# Nanobody mutants against ribosomal protein S18-alanine N-acetyltransferase

The target is ribosomal protein S18-alanine N-acetyltransferase from Actinomycetota.

Target sequence: MTPPLEIRRLTYADLPQVIAVERRAFGTPWSLAMFVLELSKPSGICLAAVREGRIVGYLVCSRYDVVWHVMNVAVDDRLLRGGIATALIERLFSIADGPGERYTLEVRTSNEAAIKLYERFGFRAAGRRQGYYHDNREDAVIMWRVAEEGAPGSAPPPENRAGTAETGAGTAG

Starting nanobody (both chains numbered sequentially): EVQLVESGGGLVQAGESLRLSCAASGSVDDILKMGWYRQPPGKQREGVAAISNDGSTNYAESVKGRFAISKANAKNTVYLQMNSLRPEDTAVYYCKVDRKDLAYWGQGTQVTVSS

Predicted starting complex, target first:
Amino acid sequence: MTPPLEIRRLTYADLPQVIAVERRAFGTPWSLAMFVLELSKPSGICLAAVREGRIVGYLVCSRYDVVWHVMNVAVDDRLLRGGIATALIERLFSIADGPGERYTLEVRTSNEAAIKLYERFGFRAAGRRQGYYHDNREDAVIMWRVAEEGAPGSAPPPENRAGTAETGAGTAG
Amino acid sequence: EVQLVESGGGLVQAGESLRLSCAASGSVDDILKMGWYRQPPGKQREGVAAISNDGSTNYAESVKGRFAISKANAKNTVYLQMNSLRPEDTAVYYCKVDRKDLAYWGQGTQVTVSS
Repeated sequence: MTPPLEIRRLTYADLPQVIAVERRAFGTPWSLAMFVLELSKPSGICLAAVREGRIVGYLVCSRYDVVWHVMNVAVDDRLLRGGIATALIERLFSIADGPGERYTLEVRTSNEAAIKLYERFGFRAAGRRQGYYHDNREDAVIMWRVAEEGAPGSAPPPENRAGTAETGAGTAG
Repeated sequence: EVQLVESGGGLVQAGESLRLSCAASGSVDDILKMGWYRQPPGKQREGVAAISNDGSTNYAESVKGRFAISKANAKNTVYLQMNSLRPEDTAVYYCKVDRKDLAYWGQGTQVTVSS
């Protein structure tokens, strides 16, 4: 049996481990200062995925202009096929969903796995930002989701494929 | 843990009003949002209204203009004023309290609107 996965609030004490995962997961990783900023926001949702006392993934979501912006979703690269991203996203929806709630994110056009994961959760492509990612000038797909009127957090998990989000969300700087 | 105490449901006639309340206690720091869902007979649970910690409110389209959500921050209590009730508002109404890491649900209170 796979060790149990805990989803909990991401804390400042988690940041040394988060930075290590961030640097492995992204070519243009967020700085420590960016994580500190996001954790300080009163309306943000920042989640850690923990297994055997170790950070194996995290999600940072901020509320701007009455919209939830999924800023960063990362999974430890050795665990990419374990459903960790799915668990993080499901927890986000269980907290943030409600009448009239909307979500947006940016994802690399090349990240087909993340795009398909987000589509399973009801995100739909709604635009494109040319040259968004500074490392290789790759375009971003802009995706939107409107919260369902039914029971919150009920999007189906991926069946045979580890949900993973190796997105460059939040790399606009 | 968060404990939720709901009150205010009942049987009313169409056109009348009810006020629901839900008081949260226990680990009530870091509440992000409080709100109401309902489950009509034989249907899926649906969102009704929510109020965020910054005071912003959201409503389902079917209740806009008739229902009003409000919050007493010092009491961690949310209220749903339901005016001009219709038979289709008949449902079990559930309080939902969202902390930054987990959501909590009330046991539900029955609202029945007769024609």

All structures here are models of the target–binder complex, and all binding outcomes are predicted from them rather than measured.

## 1. S52N

S52N, in CDR2, is expected to enhance affinity. The binder's Ser52 has no lasting contact, whereas the longer Asn hydrogen-bonds to target Glu101, plausibly because its amide can reach the carboxylate. Binder Asp54 and Asp101 also gain salt bridges to target Arg63 and Arg9, respectively. This mutant becomes the working design.

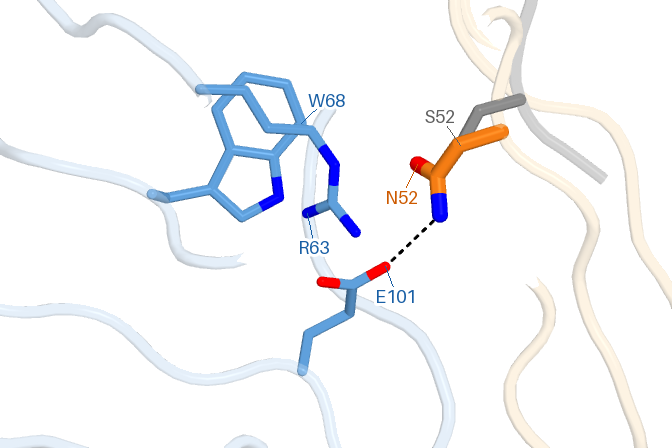
S52N beside target Arg63, Trp68 and Glu101, with the old side chain gray, the new one orange and target residues blue. In every panel, a dashed line is a polar contact in that particular model; only those that persist from model to model count as bonds in the text.

## 2. L32I + L102Y

Predicted binding is improved by L32I + L102Y. In CDR1, Leu32 rests against target Ser43 and Ile45, while Ile32 contacts Ile45 and Ile95, a more hydrophobic setting that may suit it better. In CDR3, Tyr102 lies against target Arg91, as Leu did. Binder Glu61 adds a backbone hydrogen bond to target Glu149. The mutations' contributions cannot be separated, and both enter the working design.

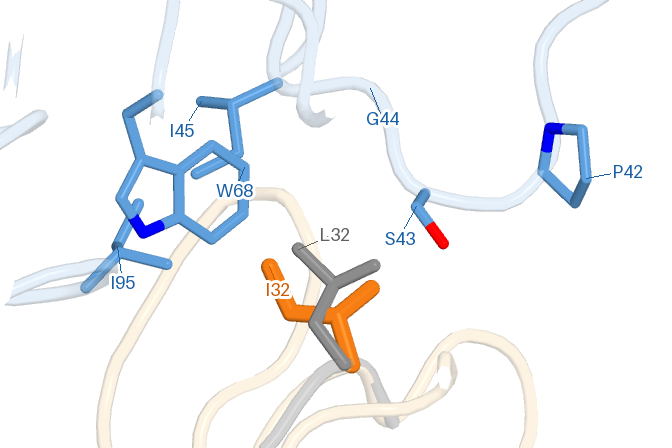
L32I among target Ser43, Ile45, Trp68 and Ile95.

## 3. S56Y + K96A

S56Y + K96A is computed to be strongly unfavorable. In the working design, CDR2 Ser56 hydrogen-bonds to target Arg63 and touches Val66, and CDR3 Lys96 bonds to the backbone of target Ser94. The mutant has no reliable binding pose. Crowding by Tyr or loss of the Lys amine could be responsible, and neither mutation is kept.

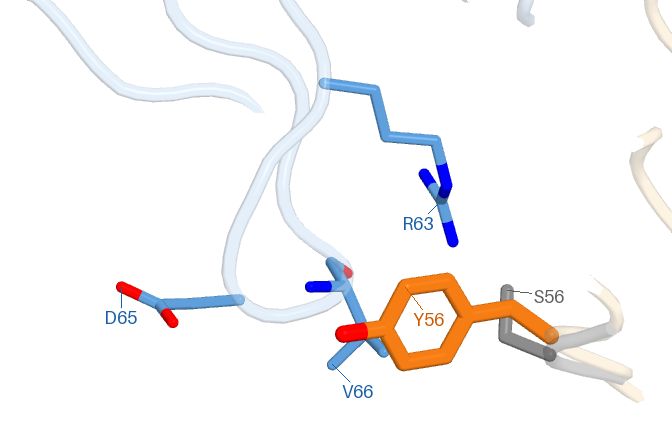
S56Y near target Arg63, Asp65 and Val66, with the mutant overlaid on the earlier pose.

## 4. I32L + N58D

I32L + N58D is expected to reduce affinity sharply. The mutant cannot be placed with confidence, leaving no counterpart to Ile32's packing on target Ile45 and Ile95, or to CDR2 Asn58's hydrogen bond to the target Pro99 backbone. Because the starting design accommodates Leu32, suspicion falls on Asp58, which cannot donate a side-chain hydrogen bond and brings negative charge near target Glu101. The pair is discarded.

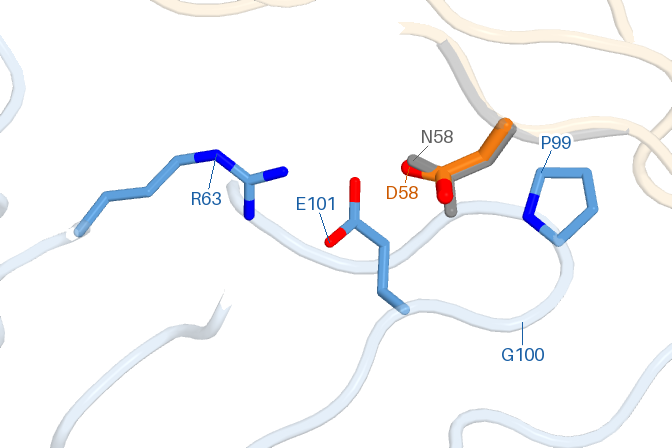
N58D superimposed on the earlier pose, near target Arg63, Pro99 and Glu101.

## 5. D101T

With D101T, in CDR3, predicted binding is greatly reduced. Thr still touches target Arg9 but lacks Asp101's backbone hydrogen bond to target Arg91. Binder Asp30 also stops packing against Arg9, and Tyr102 against Arg91. A neutral, branched residue probably suits this arginine-rich patch less well than a carboxylate and unsettles its neighbors. Asp101 stays.

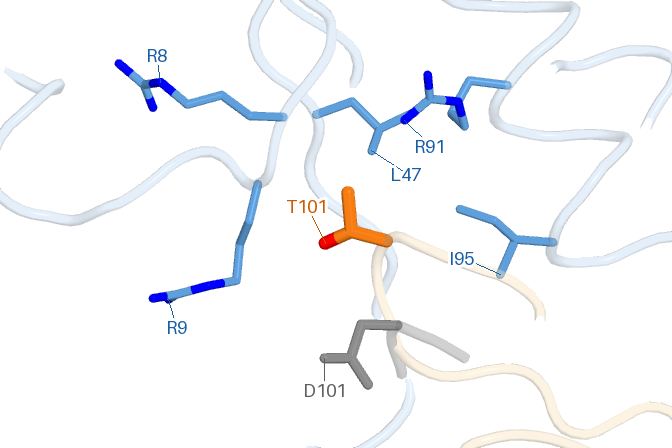
D101T with target Arg8, Arg9, Leu47 and Arg91.

## 6. K33M + D101Y

The combination K33M + D101Y is computed to be highly unfavorable, and no dependable complex emerges. Met cannot reproduce CDR1 Lys33's salt bridge to target Glu101 or its hydrogen bond to the target Ala96 backbone. Tyr replaces the binder's Asp101, beside target Arg9 and Arg91, with a bulky neutral ring. Either lost charge might account for the result, and the working design is unchanged.

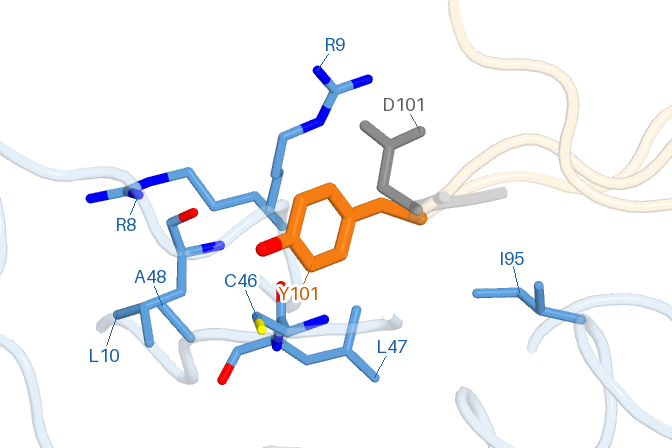
D101Y laid onto the earlier pose, near target Arg8, Arg9, Leu47 and Ile95.

## 7. Y59K + D98Y

A large drop in affinity is expected for Y59K + D98Y. Beforehand, CDR2 Tyr59 only grazes target Pro99, and CDR3 Asp98 sits against target Ile95. The mutant's pose is too uncertain to interpret. A ring at position 98 may be too large so near the target helix, although Lys59 could also contribute. Both mutations are dropped.

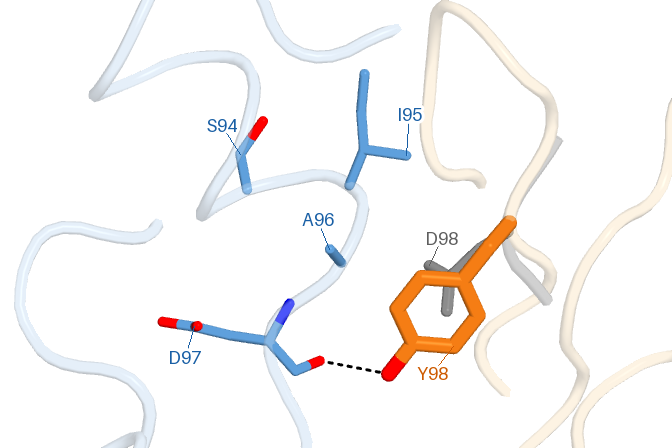
D98Y beside target Ser94, Ile95, Ala96 and Asp97.

## 8. D54Y

D54Y, in CDR2, is expected to reduce affinity substantially. Asp54's salt bridge to target Arg63 gives way to packing and a hydrogen bond between Tyr and target Ser43. Binder Asn52 loses its contacts with target Arg63 and Glu101, and Ile32 no longer reaches target Ile95. The ion pair appears to position CDR2 in a way the new contacts cannot, so Asp54 is retained.

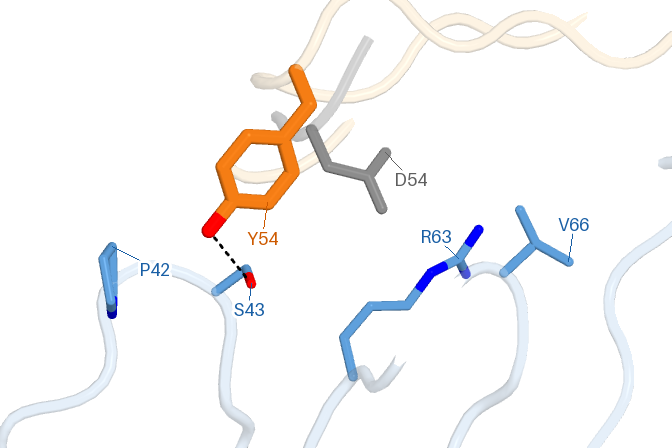
D54Y with target Pro42, Ser43, Arg63 and Val66.

## 9. D98N

Predicted binding is reduced by D98N. Asn preserves the CDR3 residue's packing against target Ile95 and adds a hydrogen bond to its backbone, while binder Asn52 loses its bond to target Glu101. That exchange may be a poor one, but the contacts offer no firm explanation. The mutation is not adopted.

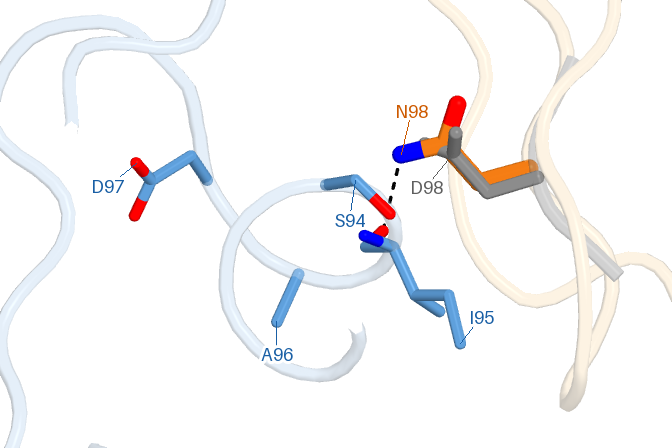
D98N next to target Ser94, Ile95, Ala96 and Asp97.

## 10. K96Y + D101Y

K96Y + D101Y is computed to be very unfavorable, yielding no credible pose. The mutant replaces the Lys that bonds to the target Ser94 backbone and the Asp that contacts target Arg9 and Arg91. Exchanging two charged CDR3 residues for rings could disturb both electrostatics and loop shape, and the working design keeps the originals.

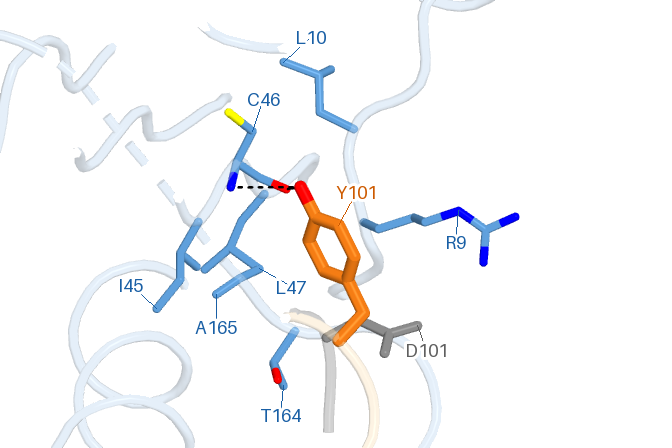
D101Y with target Arg9, Leu10, Ile45 and Leu47.

## 11. N52S + D98G

N52S + D98G is computed to be favorable. Ser52 gives up Asn's packing on target Arg63 and hydrogen bond to target Glu101, and Gly98 scarcely meets target Ile95, where Asp packed. Elsewhere, binder Ile32 gains contact with target Trp68, framework Arg45 forms a main-chain hydrogen bond with target Ala151, and Lys33 approaches the like-charged target Arg63.

The thinner contacts at the mutated sites do not explain the gain. Since Asn52 outperforms Ser in mutant 1, Gly98 is the likelier source, perhaps by letting CDR3 settle differently. Both mutations pass into the working design.

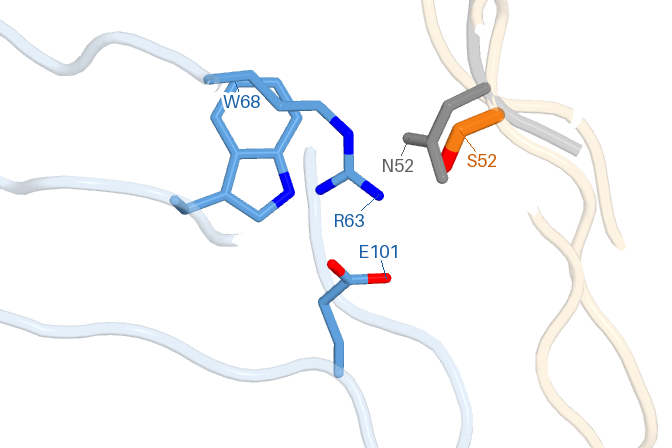
N52S near target Arg63, Trp68 and Glu101.

## 12. S56A + D101I

Predicted binding is markedly reduced for S56A + D101I. Ala56 still touches target Val66 but has no hydroxyl to bond with target Arg63. Ile101 keeps the backbone hydrogen bond to target Arg91, yet trades Asp's packing and salt bridge with Arg9 for contact with target Arg8. Binder Asp30's packing on Arg9 and Arg45's bond to target Ala151 also disappear. Losing polar partners for the arginines is a plausible cause, and the pair is set aside.

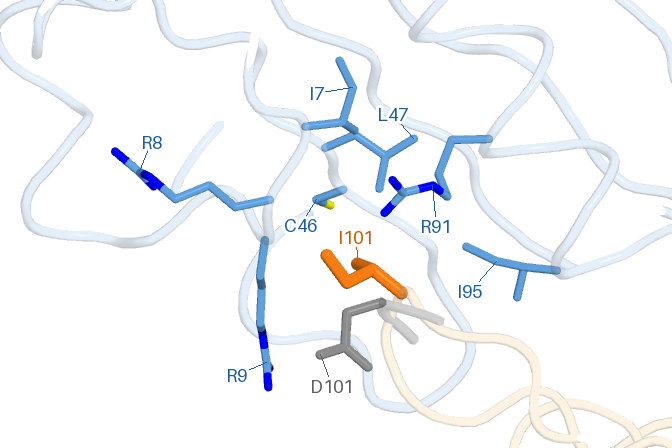
D101I near target Arg8, Arg9 and Arg91, with the old binder laid onto the new pose.

## 13. K33Y + Y59K

K33Y + Y59K is expected to reduce affinity considerably. Lys33's salt bridge to target Glu101 and bond to the Ala96 backbone are replaced by hydrogen bonds from Tyr to target Glu101 and the backbone of Asp97 and Gly98. Position 59 remains marginal to target Pro99. CDR2 gains bonds to target Ser43, Arg63 and Glu101, while Asn58 loses its bond to Pro99. Neutral bonds may not compensate for the ion pair, though Lys59 also occurs in mutant 7 and cannot be excluded. Neither mutation is carried forward.

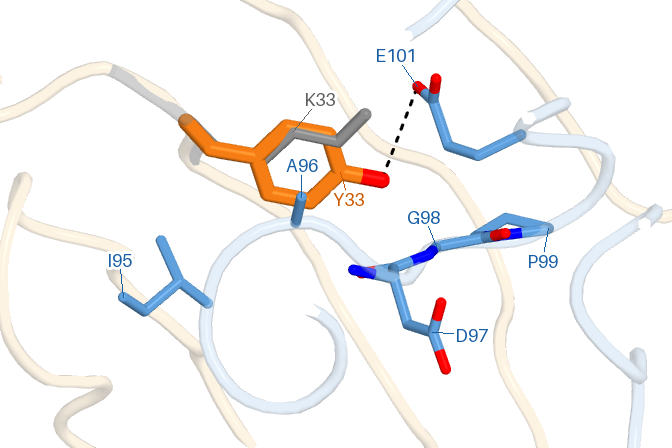
K33Y beside target Ala96, Asp97, Gly98 and Glu101, with the old binder overlaid on the new pose.

## 14. D101R

On its own, D101R is computed to be strongly unfavorable. The binder's Asp101 forms a salt bridge with target Arg9 and a backbone bond to Arg91, whereas the Arg mutant finds no well-defined pose. A long cationic side chain is probably repelled by these arginines, so Asp101 remains.

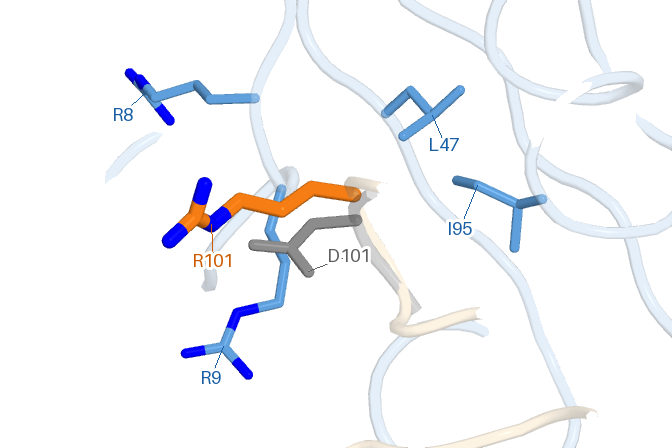
D101R with target Arg8, Arg9, Leu47 and Ile95.

## 15. A50S + S52N

An enhancement of affinity is expected from A50S + S52N, both in CDR2. Ser50, like Ala, only brushes target Gly98 and Pro99, and now also Glu101. Asn52 turns Ser's faint contacts into packing on target Arg63 and a hydrogen bond to Glu101. Binder Lys33 is no longer close to Arg63, and Asn58 loses its bond to the target Pro99 backbone. The result echoes mutant 1 and points to Asn52, although Ser50 is never tested alone. Both join the working design.

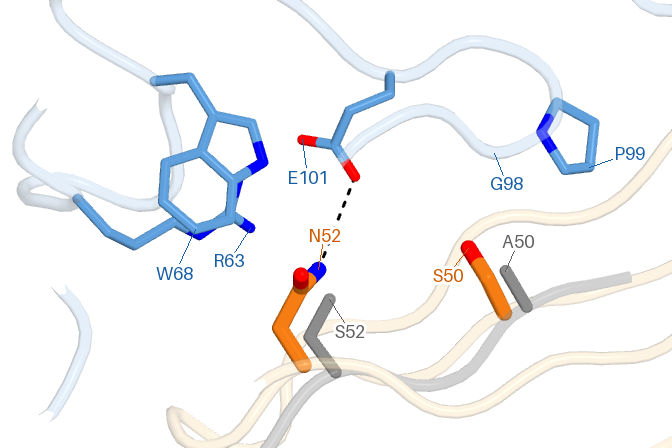
A50S + S52N with target Arg63, Gly98, Pro99 and Glu101.

## 16. K100Y + Y102E

For the CDR3 pair K100Y + Y102E, predicted binding is reduced. Lys100 bonds to the target Lys41 backbone and lies against Pro42, whereas Tyr100 contacts target Arg9 instead. Glu102 hardly reaches target Arg91, on which Tyr packed, and binder Ile32 loses target Ile95. The loop seems to give up useful anchoring without gaining a salt bridge, and the working design is unchanged.

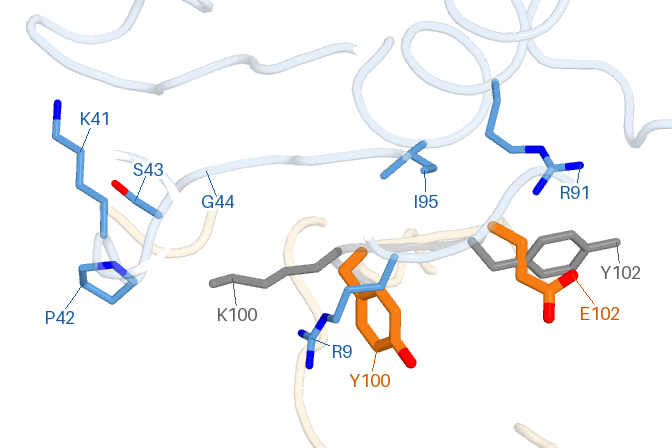
K100Y + Y102E with target Arg9, Lys41, Pro42 and Arg91.

## 17. D30Q + N58F

D30Q + N58F leaves predicted binding essentially unchanged. In CDR1, Gln30 offers target Arg9 a hydrogen bond in place of Asp's packing and salt bridge. Phe58 contacts target Gly100 and Glu101, where Asn rested on Pro99. Binder Asn52 and Lys100 lose their packing on target Arg63 and Pro42, respectively, while binder Arg99 is no longer near the like-charged Arg9. Both sites may be tolerant, or gains and losses may cancel. The mutations are not kept.

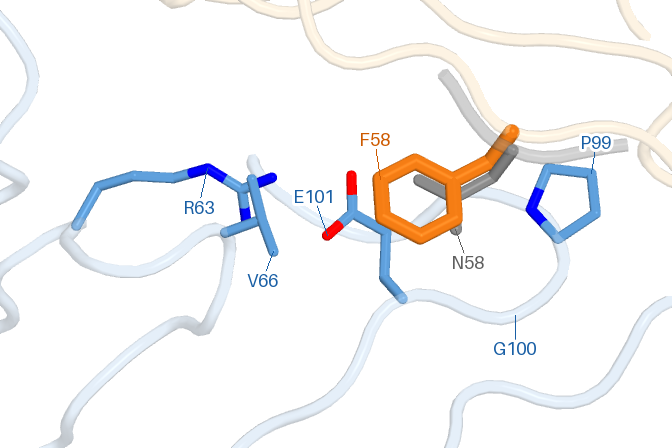
N58F near target Arg63, Pro99, Gly100 and Glu101.

## 18. D30N + K96N

D30N + K96N is computed to be unfavorable. Asn30 loses Asp's salt bridge and makes only glancing contact with target Arg9. Asn96 has no persistent contact, whereas Lys bonds to the backbone of target Ser94 and Asp97. Binder Lys33 picks up a bond to the Asp97 backbone. Asn is probably too short to replace Lys96, though position 30 may share the cost. The pair is not adopted.

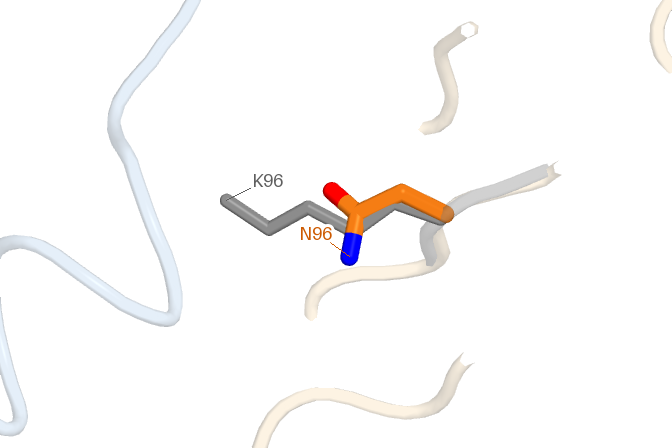
K96N with the old binder laid onto the new pose and no target residue close enough to draw.

## Final design and target preferences

The best design overall is mutant 15, which differs from the start by L32I + A50S + S52N + D98G + L102Y. Its predicted binding is greatly improved over the start, and its interface is modeled with confidence.

Final sequence: EVQLVESGGGLVQAGESLRLSCAASGSVDDIIKMGWYRQPPGKQREGVASINNDGSTNYAESVKGRFAISKANAKNTVYLQMNSLRPEDTAVYYCKVGRKDYAYWGQGTQVTVSS

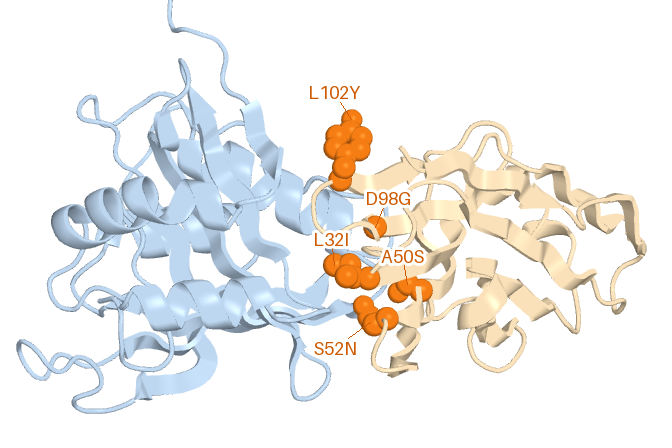
The final complex, with the target pale blue, the binder pale orange and side chains that differ from the start as orange spheres.

The predictions favor acidic residues facing the target's arginines, with binder Asp101 beside Arg9 and Arg91 and Asp54 paired with Arg63. They also favor Asn52, whose amide reaches target Glu101. Each of these is supported by single mutations.

Evidence from paired mutations favors Lys33 opposite target Glu101, and Lys96 and Lys100 donating hydrogen bonds to the target backbone at Ser94/Asp97 and Lys41, respectively. It also supports a small hydroxyl at position 56 for target Arg63, hydrophobic Ile32 against target Ile45, Trp68 and Ile95, Tyr102 against target Arg91, and a minimal side chain at position 98. Positions 30 and 58 accept Gln and Phe together, with no predicted benefit.

The predictions argue against neutral or positive residues at binder position 101, an aromatic in place of Asp54 and, less directly, an acid at 58 or removal of the interface lysines. Additional hydrogen bonds alone do not ensure better predicted binding, particularly when a salt bridge is given up for them.